Side-chain replacements in a minibinder against a bacterial SRPBCC family protein

The target is an SRPBCC family protein from bacteria: MGCVTFVAATRIGAPAAEVFAWHEAPGAFAKLTPSWEPVRVLSHEGGIRDGARVSLLVGPAPFSLRWDLEHVDYQRGSSFTDIQRSGPFRYWKHVHRMIPDGPDACMLEDTIEYELPLGALGALFGGWFVRKKLRRLFEFRHAVTREACEGSTPS

The starting minibinder: MEPISEEEAQRLLAEAETGEEKAEIVLRFVLTVSGLDLPPDDPNVTLGDDEDYDPETDIFTFTINKNGDDWEFTYDGRTQSYIAIKD

Backbone model:
């Protein structure tokens, strides 16, 4: 595969199961969407469980694109995955992992394998631009997750 | 190199005097805790010669090679986070 692998990982001072449960709770996606990202949820059915479908409208009007994702490989308390069914990439797979680091902490690891389309779309989404956007997005998401999970850890 | 806990990594970093010493400790820690197939005790995992440490930001950058694949790492010590990219 001629694709890019992007990984963002952050140590969270909360148990893996709690960080996982936070991601599974209703409203998590909205909290993980920064205000500068033009993203609107068109539909979301089935949470993060296998077969769940998410349809997003991404990008600023009038240049918005539909992005259809499906969740696969759910592993309770540990990981879940979304793959692109249709959208701006030739290939997209995003694995969310909460890797235990003892009983009171974990690594929150987001692994994205993606391939940009060739031609005009590839030029528009240039590798540098996508990497920059992913870096900013996951820096935001991991900070939000840390604040939510470390501030709510039971004593 | 041997796997390392966060507590041991922080202790060794406090004692380290050079960027090279610090980079080795960060490398051991990042590879120990990552979900990547880059274990620190794998003889096929090697550090490139492009490591850098910025003490004002506490950011380490380095390249790890395994079986011809180059991973570009940025580790932020203030947030205990990293970005790794392979293309």
């Amino acid at each position: 595969m001629g694709c890019v692998t992007f990984v963002a990982a952050t140590r969270i001072g909360a148990p893996a199961a709690e960080v996982f449960a936070w991601h599974e709770a209703p409203g998590a996606f909205a909290k993980l969407t920064p205000s500068w990202e033009p993203v609107r949820v068109l539909s979301h059915e089935g949470g993060i469980r296998d077969g769940a479908r998410v349809s997003l409208l991404v990008g600023p009007a009038p240049f918005s694109l539909r992005w259809d994702l499906e969740h696969v490989d759910y592993q309770r308390g540990s990981s879940f995955t979304d793959i692109q069914r249709s959208g701006p990439f030739r290939y997209w797979k995003h694995v969310h992992r909460m890797i235990p680091d003892g009983p009171d902490a974990c690594m929150l690891e987001d692994t994205i394998e993606y391939e940009l389309p060739l031609g005009a779309l590839g030029a528009l989404f240039g590798g540098w631009f996508v990497r920059k956007k992913l870096r900013r997005l996951f820096e935001f998401r991991h900070a939000v997750t840390r604040e939510a999970c470390e501030g709510s850890t039971p004593s | 190199m041997e796997p390392i806990s966060e507590e041991e990594a922080q202790r060794l970093l406090a004692e380290a005097e050079t960027g090279e010493e610090k980079a080795e400790i960060v490398l051991r820690f990042v590879l120990t805790v990552s979900g990547l197939d880059l274990p620190p005790d794998d003889p096929n995992v090697t550090l490139g010669d492009d490591e850098d440490y910025d003490p004002e930001t506490d950011i380490f950058t380095f390249t790890i090679n395994k079986n011809g694949d180059d991973w570009e790492f940025t580790y932020d010590g203030r947030t205990q986070s990293y970005i790794a990219i392979k293309d």

Every structure and outcome here reflects how a structure prediction model sees the interface, and none comes from a laboratory measurement.

1. What happens when I83S puts a small polar side chain on the binder's fourth strand? The predicted effect is negative. Isoleucine rests against target F6, A8 and R135, whereas serine only grazes these residues and V7. The lost nonpolar packing is the likely cost, and the starting design remains the parent.

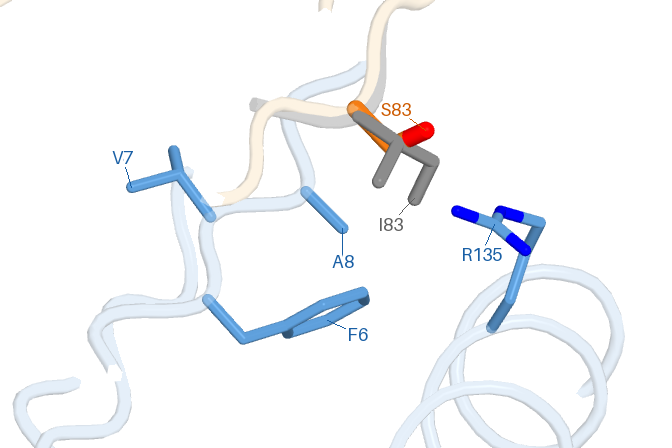
I83S beside target F6, V7, A8 and R135, with the old side chain gray, the new one orange and target residues blue. Each close-up shows one of several predicted models, with close polar atoms joined by dashes; the discussion ignores those that don't recur across predictions.

2. How does W71L, on the third strand, compare with the parent? It has a negative predicted effect and is dropped. Tryptophan covers target T5 and V7, but leucine finds no lasting contact, and binder K86 also stops packing against T5. Leucine is hydrophobic too, so the missing ingredient is probably the ring's reach and breadth.

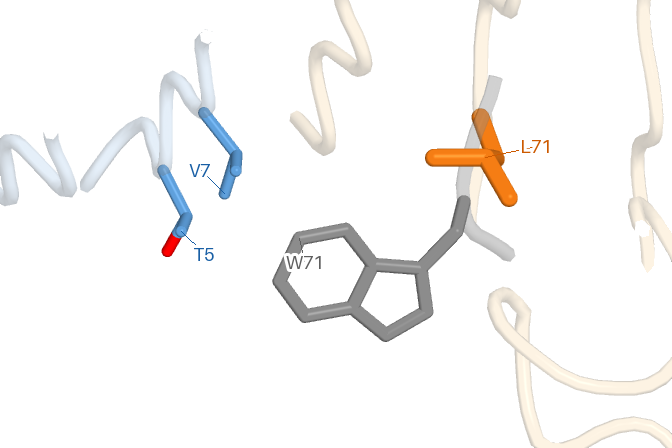
W71L with target T5 and V7.

3. What does a charge on the fourth strand do, by way of Q80E? The prediction is neutral, and the parent stays. Glutamate keeps glutamine's backbone hydrogen bonding and packing with target R11 and adds a salt bridge to it. The charge attraction may be offset by the cost of shedding water.

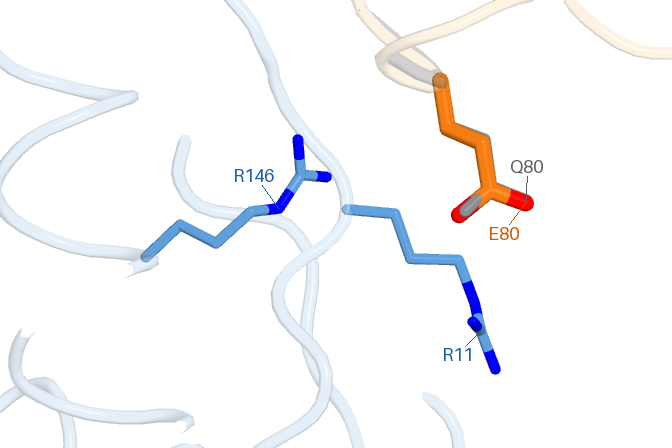
Q80E with target R11 and R146.

4. And if Q80A trims the same side chain to a methyl group? Again the predicted effect is neutral. Packing against target R11 disappears while the backbone pairing survives, suggesting that the main chain does the work here. The parent keeps glutamine.

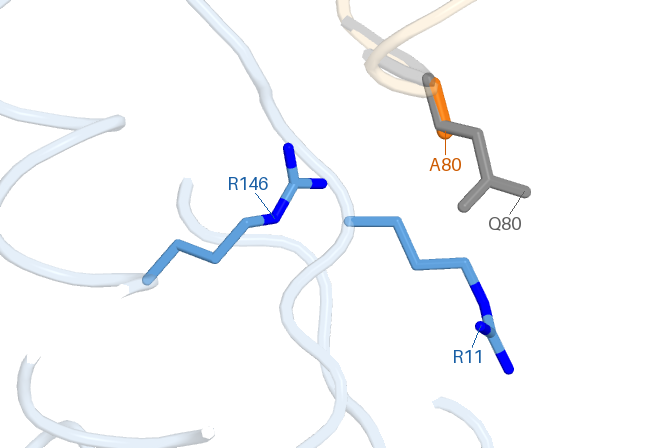
Q80A with target R11 and R146.

5. What comes of V33Y, an aromatic replacement in the second helix? The prediction hardly moves, so valine stays. Valine touches target M107, while tyrosine has no consistent partner on the target. That contact apparently contributes little in this parent.

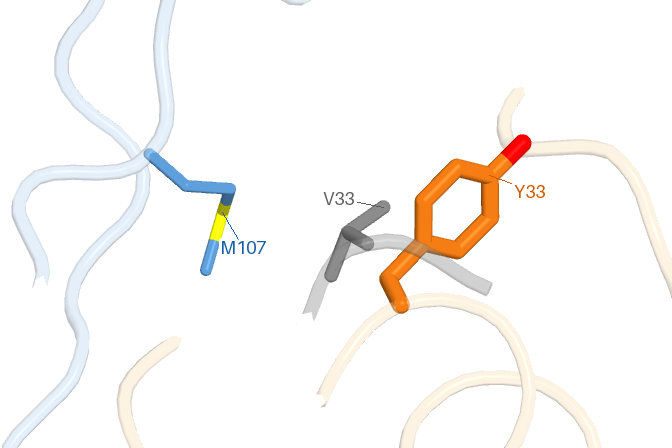
V33Y with target M107.

6. Suppose E6F exchanges a charge for a ring in the first helix: which way does the design move? The predicted effect is strongly positive, and this variant becomes the parent. Glutamate both lies against target R11 and forms a salt bridge with it. Phenylalanine keeps only the packing, and binder Q80 loses its own packing there. An aromatic face can sit favorably against arginine's flat, charged end, which may help, though the contacts alone do not explain so large a gain.

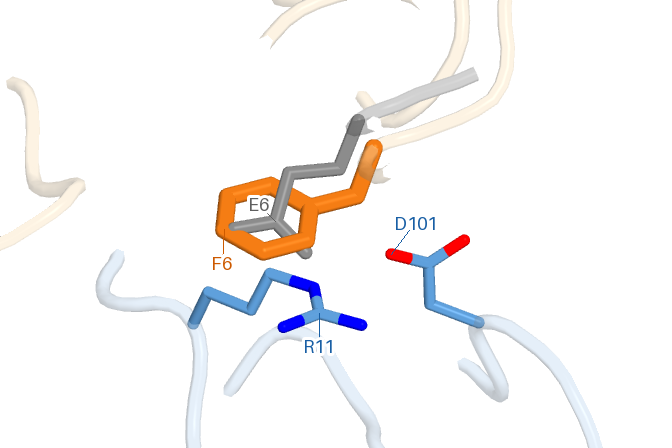
Binder E6F with target R11 and D101.

7. Where does E51G, in a binder loop, leave the new parent? Its predicted effect is neutral, and it is not kept. Neither glutamate nor glycine holds a contact with the target, which probably explains why the change in charge and flexibility goes unnoticed.

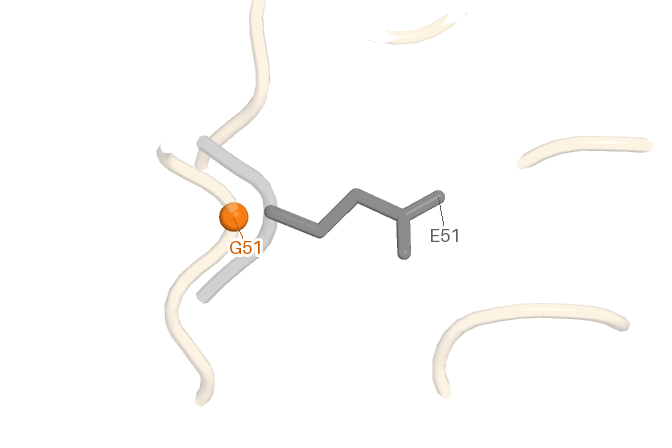
E51G, with no target residue close enough to be drawn.

8. What is a hydroxyl group worth when F29Y adds it to the second helix? This round is positive in the prediction, and the parent now carries both E6F and F29Y. Phenylalanine only brushes target R11 and D101, whereas tyrosine hydrogen bonds to D101 and settles against D101 and M107. Further packing appears between binder V33 and target D101, binder L36 and target E109, and binder Y82 and target M107. Offering the carboxylate a donor plausibly anchors the helix and draws its neighbors in.

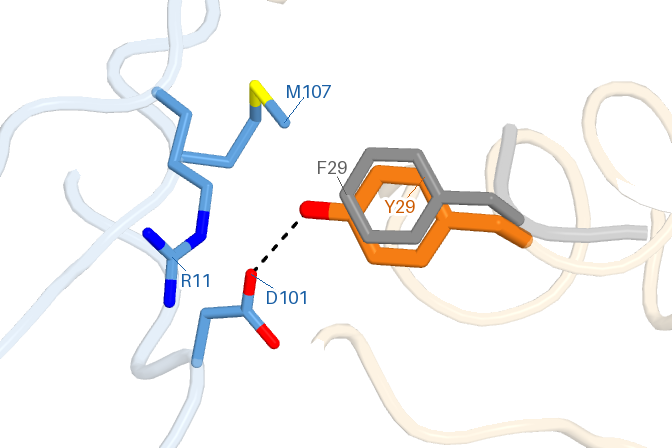
F29Y with target R11, D101 and M107.

9. What follows when D87E lengthens the binder's terminal side chain? The computed effect is neutral, so aspartate remains. Either acid touches target V4 and forms a salt bridge with target R131. The long, flexible arginine can presumably meet both.

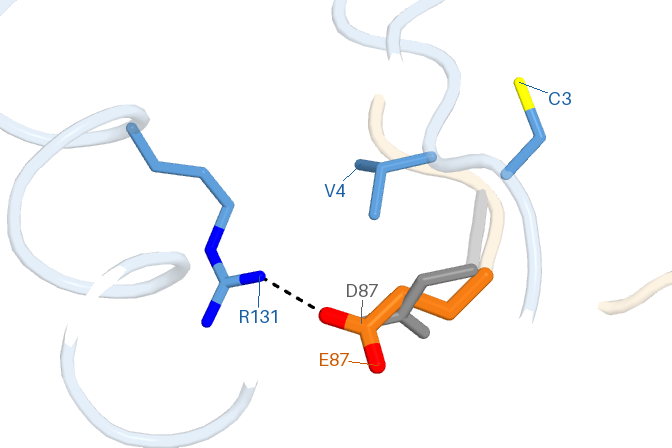
D87E with target C3, V4 and R131.

10. How does the design respond to F60S, which removes a ring from the second strand? It stays level with the parent in the prediction and is not adopted. Neither residue steadily engages the target. A hydrogen bond appears elsewhere, from binder S34 to target E109, with no evident benefit.

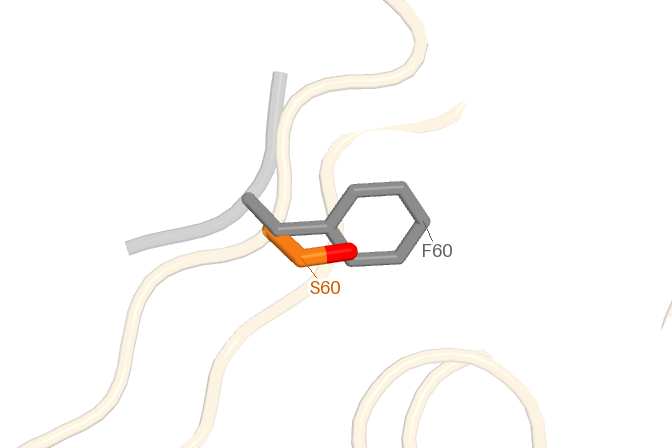
F60S, with no target residue near enough to show.

11. Back on the fourth strand, what should we expect of I83L? The predicted effect is neutral, and isoleucine stays. Leucine retains packing with target A8 and R135 but loses target F6, while binder S34 again bonds to target E109. Taken with the serine of round 1, this suggests that nonpolar bulk matters more here than exact shape.

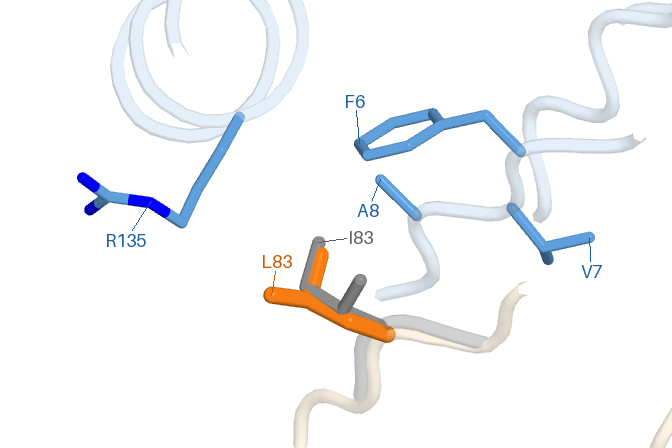
I83L with target F6, V7, A8 and R135.

12. One residue along, what does A84V do? Its predicted effect is negative, leaving the parent unchanged. Valine preserves the backbone pairing with target V7 but loses alanine's packing against it. Binder Y29 also gives up its hydrogen bond to target D101 and its packing with D101 and M107, and a new salt bridge from binder E7 to target R11 does not compensate. The larger side chain may shift how the binder sits.

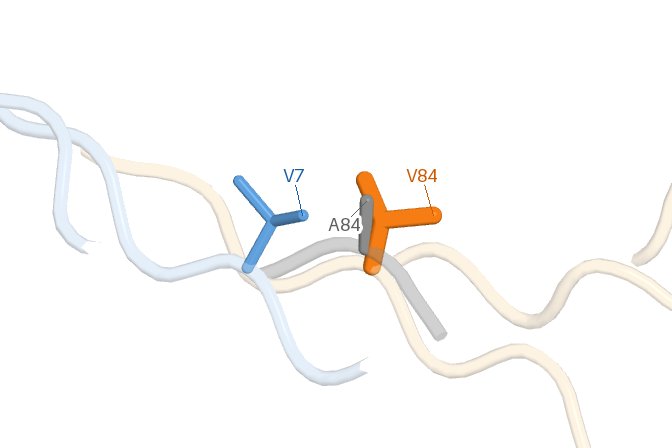
A84V with target V7.

13. What about Y82V, which gives the same strand a residue common in β-sheets? The effect comes out negative in the prediction, so tyrosine stays. Tyrosine lies against target A9 and M107 and hydrogen bonds to target E109, while valine retains only the backbone pairing with A9. Binder Y29 again lets go of target D101 and M107. New polar contacts from binder E7, T74 and S81 to target R11, R135 and T10, respectively, do not restore the design. The large ring seems to support the neighboring helix's contacts as well as its own.

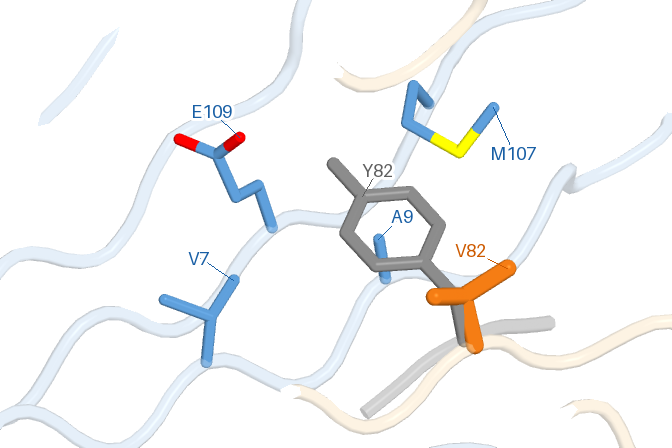
Y82V with target V7, A9, M107 and E109.

14. How does a different polar ring fare in the second helix, with Y29H? The predicted effect is neutral, and the parent keeps tyrosine. Histidine still hydrogen bonds to target D101, though without tyrosine's packing against D101 and M107. Binder L36 and Y82 lose their packing with target E109 and M107, respectively, and binder S34 gains a bond to E109. Since the phenylalanine of the earlier parent lacks the bond to D101, that bond looks like the useful feature.

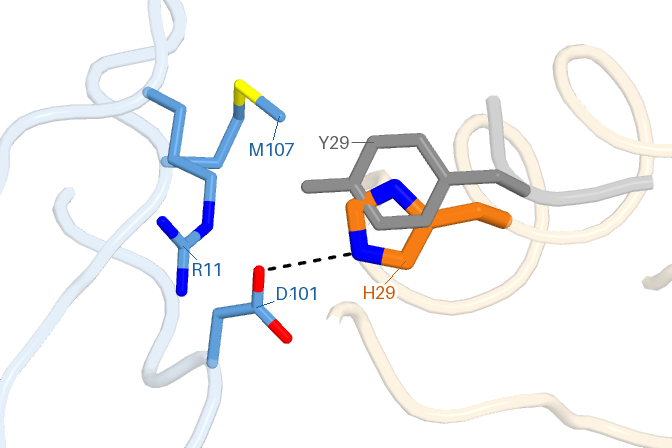
Y29H with target R11, D101 and M107.

15. What changes when I85V shortens a side chain near the end of the fourth strand? Very little: the prediction is neutral, and the parent stands. Isoleucine contacts target F6 and R131, while valine reaches only R131, and the bond from binder S34 to target E109 appears again. Contact with target F6 from this position seems dispensable.

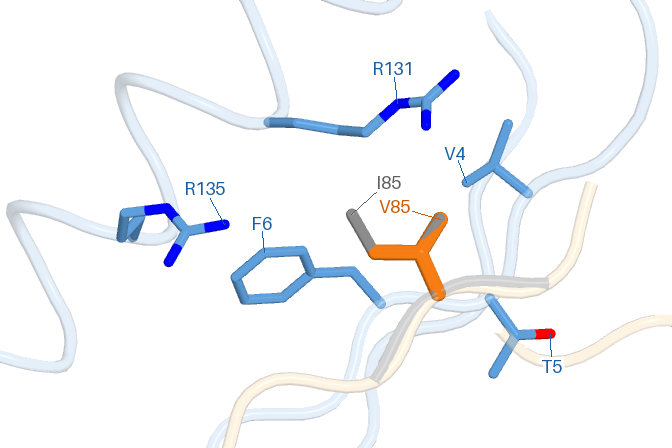
I85V with target V4, T5, F6, R131 and R135.

16. How does A84M, with its long, flexible side chain, behave on that strand? The predicted effect is negative, and alanine is retained. Methionine keeps both backbone pairing and packing with target V7, yet binder Y29 loses its hold on target D101 and M107. Salt bridges from binder E7 and E72 to target R11 and R131, and a hydrogen bond from binder Q80 to target R146, do not make up for it. As valine disturbs Y29 in the same way, added bulk is the likely common cause.

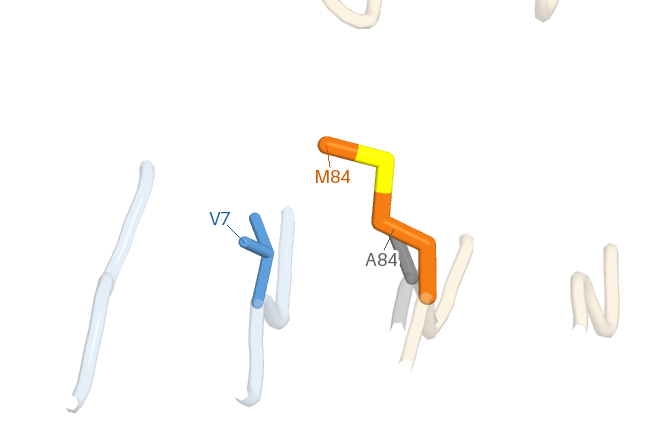
A84M with target V7.

The best design overall carries E6F and F29Y, ranks far above the start and has a confidently predicted interface: MEPISFEEAQRLLAEAETGEEKAEIVLRYVLTVSGLDLPPDDPNVTLGDDEDYDPETDIFTFTINKNGDDWEFTYDGRTQSYIAIKD

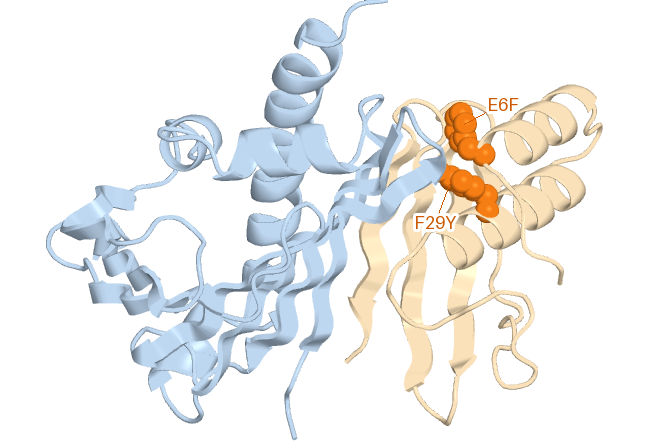
The whole final complex, with the target pale blue, the binder pale orange and the side chains from E6F and F29Y as orange spheres.

What, then, does this target want from a binder? The predictions favor a strand whose backbone, at binder positions 80, 82, 84 and 86, pairs with target R11, A9, V7 and T5. Around that pairing, they favor tryptophan at binder position 71, tyrosine at 82, a sizable nonpolar residue such as isoleucine or leucine at 83, and a small alanine at 84. From the binder's helices, they favor phenylalanine at 6 against target R11 and a hydrogen-bonding ring at 29, tyrosine or histidine, facing target D101.

They disfavor smaller aliphatic residues in place of the binder's rings at 71 and 82, serine at 83, and extra bulk at 84. Binder positions 33, 51, 60, 80, 85 and 87 tolerate the replacements tried, and an added salt bridge is not by itself a sign of stronger predicted binding.